The target was the bacterial hydrogenase maturation nickel metallochaperone HypA.

Target sequence: MHERGLIAGVIAEVVERAGGGRVGRVVVTVGPEVDPLVVKTAWLSEVTGTTAETAELVVQETLDTMRCFTCGIEYEGGKLDPCPDCGRDGLVIRAAPEVALKSWDPA

Starting minibinder sequence: NNNRYVEVGGIEIEKFEYKVLRYLAKETKSLEEMIEFLKSMGVEEEYIEKIVKIVEEKFGDFELMRKIMLQ

All structures and binding effects described here were computed, and none was measured.

Bearing the Y23→N substitution, the first candidate was predicted to bind the target more strongly than the starting design. In the binder's first helix, Y23 had rested against the target's F69. The smaller asparagine kept that contact and added a hydrogen bond to the target's D89, while the binder's L24 and F37 also came into contact with F69. The new bond may have helped, but so may the removal of a bulky ring, which plausibly let neighbouring side chains close around F69. This candidate became the baseline.

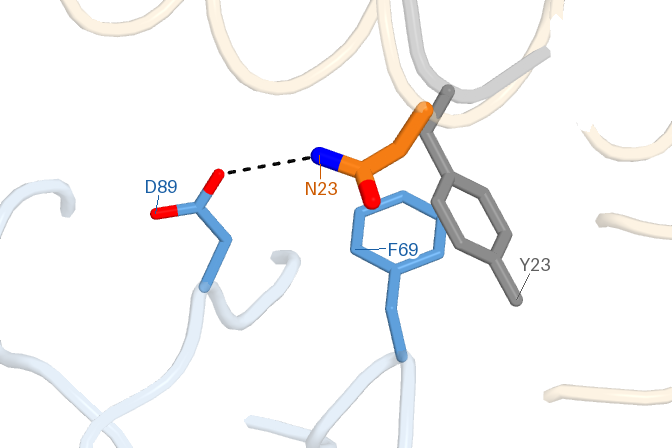
Y23→N is shown with the old side chain in gray, the new one in orange, and target residues F69 and D89 in blue. Here and below, any dashes link polar atoms that lie close in one sampled model; the discussion ignores those that don't recur across predictions.

With F16→T + K19→R, the binder held the target more firmly in the model. Both positions lay in the first helix. T16 kept the phenylalanine's contacts with the target's K79 and L80 and also reached its E33. R19, like the lysine, lay against L80 and formed a salt bridge with the target's D89, but it added a hydrogen bond to the L80 backbone. Arginine's broad guanidinium group can serve a carboxylate and a backbone carbonyl at once, which may have contributed, although neither change was tried alone. The binder's M41 lost touch with the target's F69. Both changes entered the baseline.

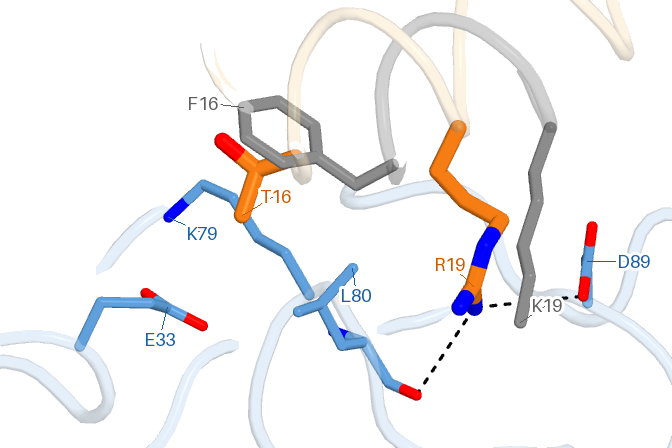
K19→R and F16→T are shown with target residues E33, K79, L80 and D89.

Predicted binding with T16→V + E44→Y worsened. Valine, similar in shape to threonine but without its hydroxyl, stayed against the target's K79 and L80 and no longer reached E33. In the loop after the binder's second helix, Y44 kept the backbone-to-backbone hydrogen bond with the target's I93 and formed a hydrogen bond to its R94. Giving up a negative charge beside that arginine could have outweighed the new bond, but the loss could equally have come from position 16. The baseline was kept.

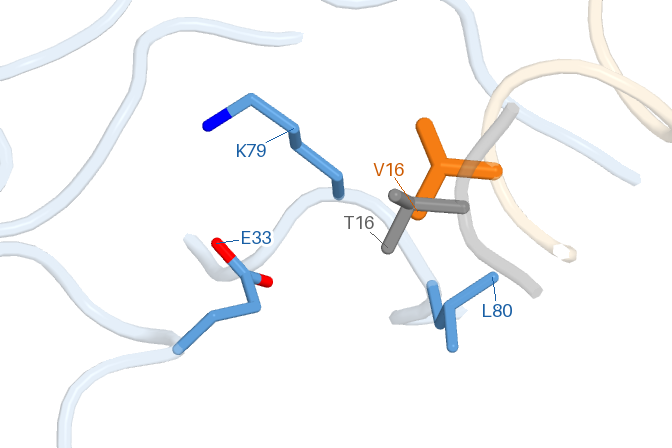
T16→V is shown with target residues E33, K79 and L80.

In silico, R19→M + N23→M + M41→I lowered affinity sharply, and the binder could no longer be placed reliably on the target. In the baseline, R19 and N23 had both made polar bonds to the target's D89, which methionine side chains could not reproduce. M41, in the second helix, had lain along the target's R67 and L91, where a branched isoleucine might fit less easily. Without a dependable structure these remained inferences, and none of the changes was retained.

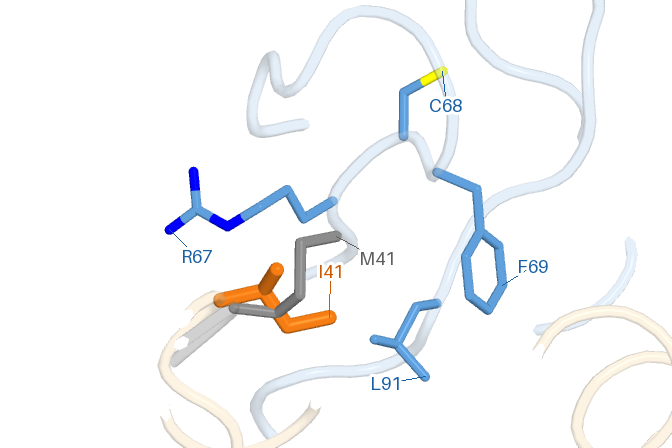
M41→I is laid onto the earlier design's pose, beside target residues R67, C68, F69 and L91.

Bearing T16→Y + V43→A + Y47→N, the binder was predicted to bind more strongly. Y16 gave up the target's E33 and L80, stayed against K79, and reached V92, hydrogen bonding to its backbone. In the binder's loop, A43 kept the valine's contact with the target's I93 but not with L91. In the third helix, N47 exchanged the tyrosine's contacts with K79 and V92 for a hydrogen bond to the I93 backbone. The binder's E14 also gained a salt bridge with K79, and its V20 and M41 met the target's F69.

In effect, the new tyrosine took over the partners of the old one, and the binder bonded more extensively to the backbone of a target strand. The changes may therefore have worked together, and all were carried into the baseline.

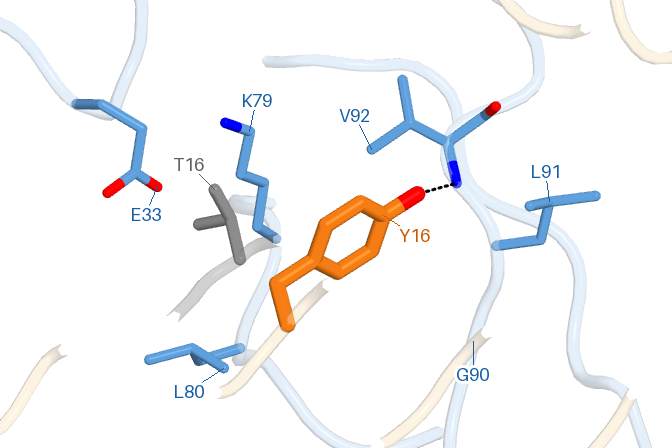
T16→Y is shown with target residues E33, K79, L80, G90, L91 and V92.

With Y16→M + M41→Y + E44→W, the binder was expected to hold the target far less firmly, and no trustworthy bound arrangement emerged. Methionine lacked the hydroxyl that Y16 could offer the backbone of the target's V92. Large rings at binder positions 41 and 44 may also have crowded the target around R67, L91 and R94, though the cause could not be assigned. The baseline stayed as it was.

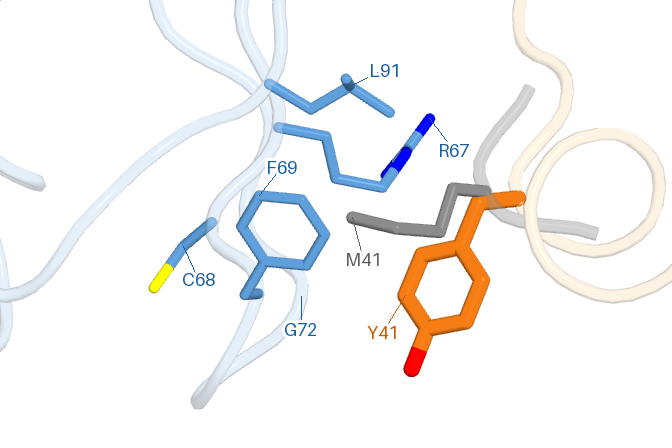
M41→Y is laid onto the earlier design's pose, beside target residues R67, C68, F69, G72 and L91.

Computed binding with A43→S held at about the same level. Serine touched the target's I93 as alanine had, and its hydroxyl found no hydrogen-bonding partner on the target. This loop position seemed to accept either small side chain, and the baseline kept alanine.

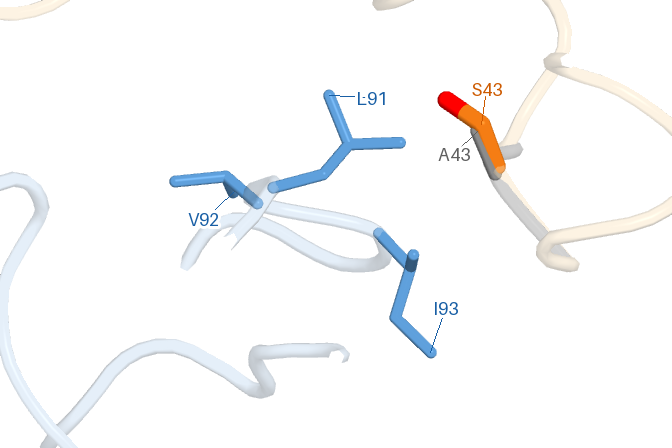
A43→S is shown with target residues L91, V92 and I93.

In silico, N23→V left affinity essentially unaltered. Valine remained against the target's F69 but could not hydrogen bond to D89, and the binder's R19 lost its bond to the target's L80 backbone. Either those bonds were worth little or a more hydrophobic contact with F69 made up for them. This suggested that the earlier gain at position 23 may have owed as much to compact size as to polarity. N23 stayed in the baseline.

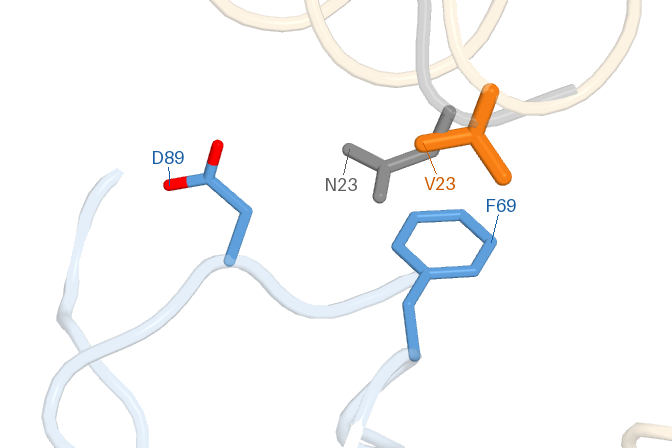
N23→V is shown with target residues F69 and D89.

Bearing M41→L + E44→I, the binder was predicted to bind less strongly. Leucine preserved the methionine's contacts with the target's R67, F69 and L91, including the hydrogen bond from its backbone to R67. I44, however, only grazed the target's I93, having lost both the backbone pairing with it and the contact with R94. The contacts pointed to the loop as the likelier source of the loss, although no candidate separated these changes. Neither was kept.

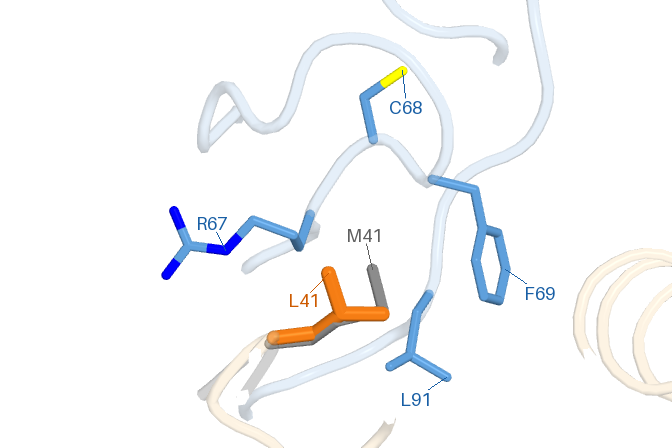
M41→L is shown with target residues R67, C68, F69 and L91.

With Y16→F + A43→N, the modelled binder held the target far less firmly. Phenylalanine still lay against the target's K79 but neither touched V92 nor bonded to its backbone, while N43 kept the contact with the target's I93. The losses spread further: the binder's E14 lost its salt bridge with K79, and its V20 and L38 parted from the target's F69 and L91, respectively. The tyrosine hydroxyl may have helped to seat the whole binder, or the larger residue at position 43 may have shifted it. The baseline was unchanged.

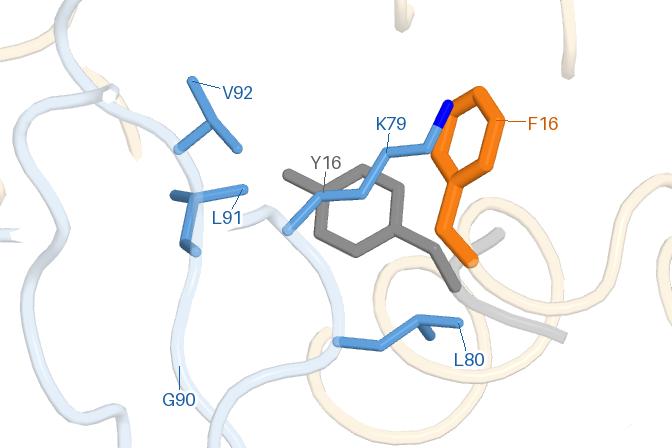
Y16→F is shown with target residues K79, L80, G90, L91 and V92.

Predicted binding with M41→D worsened. Aspartate formed a salt bridge with the target's R67, but the backbone hydrogen bond to that residue disappeared, as did the methionine's contacts with the target's F69 and L91. Because this change came alone, it showed that an added charge pair need not be a gain. Covering the hydrophobic patch probably mattered more here, and M41 was retained.

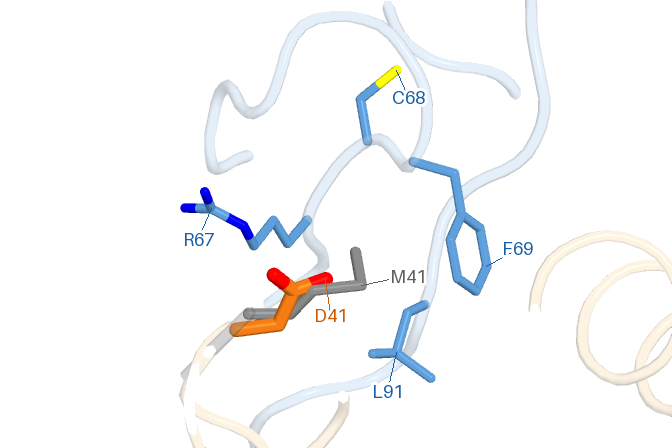
M41→D is shown with target residues R67, C68, F69 and L91.

In silico, L38→V made no clear difference to affinity. From the binder's second helix, the shorter valine still reached the target's L91, so the full length of leucine did not appear necessary for this hydrophobic contact. The baseline kept L38.

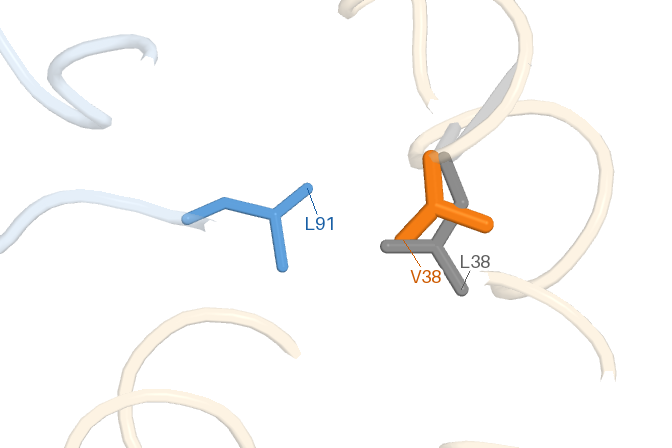
L38→V is shown with target residue L91.

Bearing the I51→L substitution, the binder was predicted to bind with much the same strength. Both side chains, in the third helix, only brushed the target's L91. Rearranging the branching of so marginal a residue probably had little to act on, and the change was not adopted.

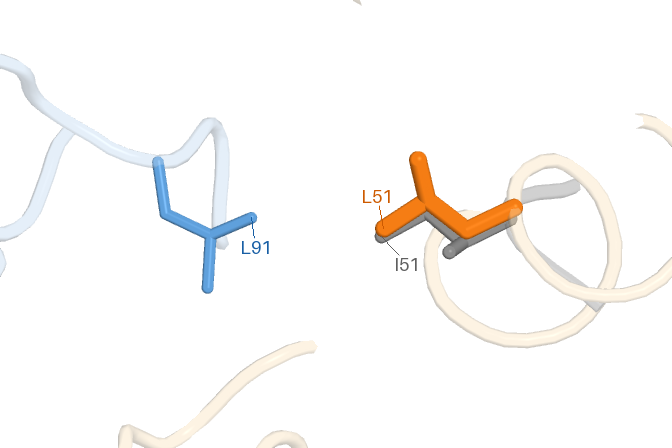
I51→L is shown with target residue L91.

With K15→R + F37→L, the binder was expected to hold the target about as firmly. In the first helix, arginine leaned on the target's L80 as lysine had, presumably through the aliphatic stem the two share. In the second helix, L37 made no lasting contact with the target, whereas F37 had touched its F69. That aromatic contact seemed dispensable, unless the arginine had offset its loss. Neither change was carried forward.

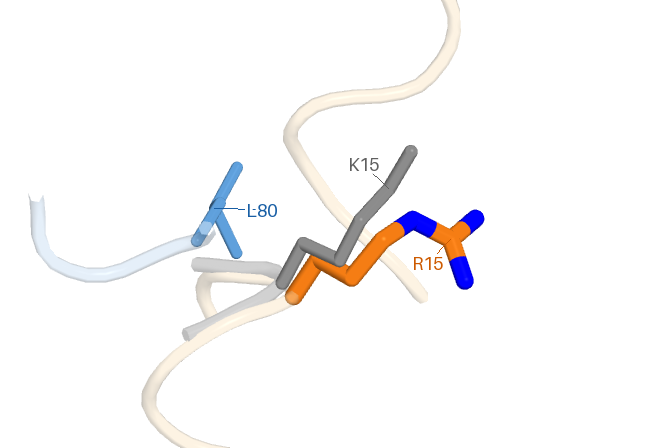
K15→R is shown with target residue L80.

Computed binding with K15→L + L38→M held roughly steady. L15 maintained the contact with the target's L80, and M38 the one with its L91. The binder's N3 gained a hydrogen bond to the target's K79 without evident benefit. Together with the earlier candidates, this suggested that positions 15 and 38 mainly supplied nonpolar surface and that its exact shape mattered little. The baseline remained in place.

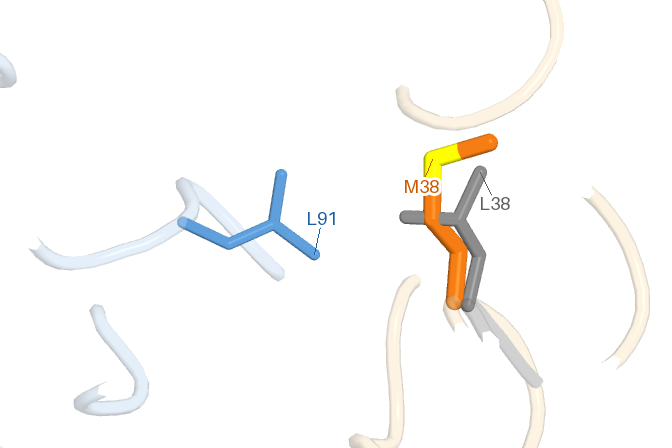
L38→M is shown with target residue L91.

In silico, N23→T + A43→D + E44→L lowered affinity. T23 kept the contact with the target's F69 and lost the hydrogen bond to D89, much as valine had done without penalty. In the binder's loop, D43 touched the target's L91 instead of I93, and L44 lost the backbone pairing with I93, only skimming it and R94. A loop displaced from the target strand was therefore the likelier explanation, though the individual effects were unresolved. These changes were dropped.

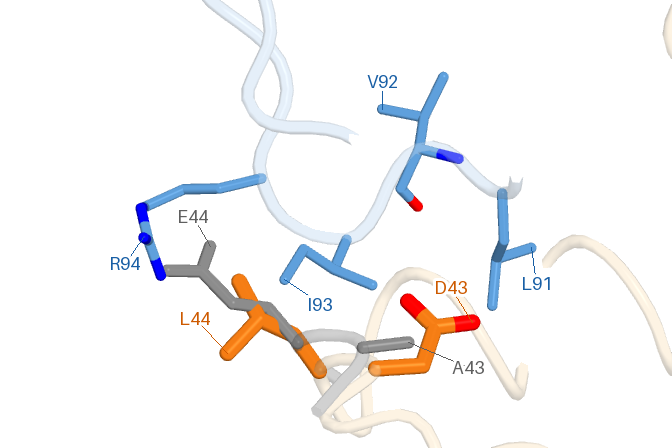
A43→D and E44→L are shown with target residues L91, V92, I93 and R94.

The best design overall was the baseline set by the fifth candidate, differing from the start by F16→Y + K19→R + Y23→N + V43→A + Y47→N. It was predicted to bind far more strongly than the starting design, and its interface was modelled with confidence.

Final sequence: NNNRYVEVGGIEIEKYEYRVLRNLAKETKSLEEMIEFLKSMGAEEENIEKIVKIVEEKFGDFELMRKIMLQ

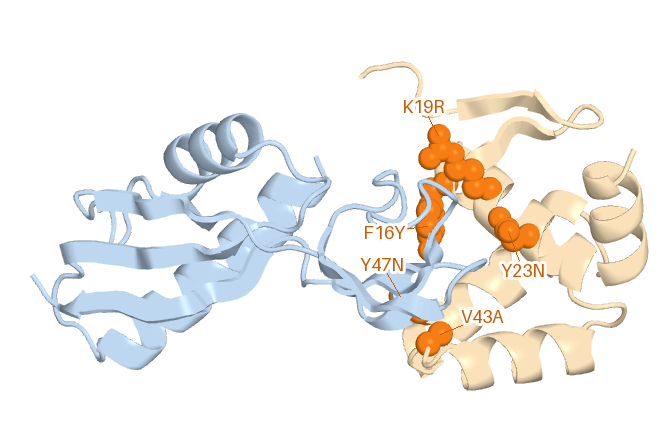
The final complex is shown with the target in pale blue, the binder in pale orange, and the side chains that differ from the start as orange spheres.

The predictions favored a binder that hydrogen bonded to the target's backbone at V92 and I93 while covering its F69 and L91. On the binder, the backbone bonds came from tyrosine at 16, asparagine at 47 and the main chain of glutamate at 44, with a small alanine or serine suiting position 43. Hydrophobic cover came from M41, V20 and an aliphatic or methionine side chain at 38, alongside a compact asparagine or valine at 23. Around these, the binder's R19 and E14 paired with the target's D89 and K79, while binder positions 15, 37 and 51 tolerated the changes tried.

The predictions disfavored trading the hydrophobic contacts at 41 for a salt bridge. Candidates also fared worse whenever they replaced Y16 or R19, put asparagine or aspartate at 43, or placed a hydrophobic or aromatic residue at 44, although each of those cautions rested on changes made in combination.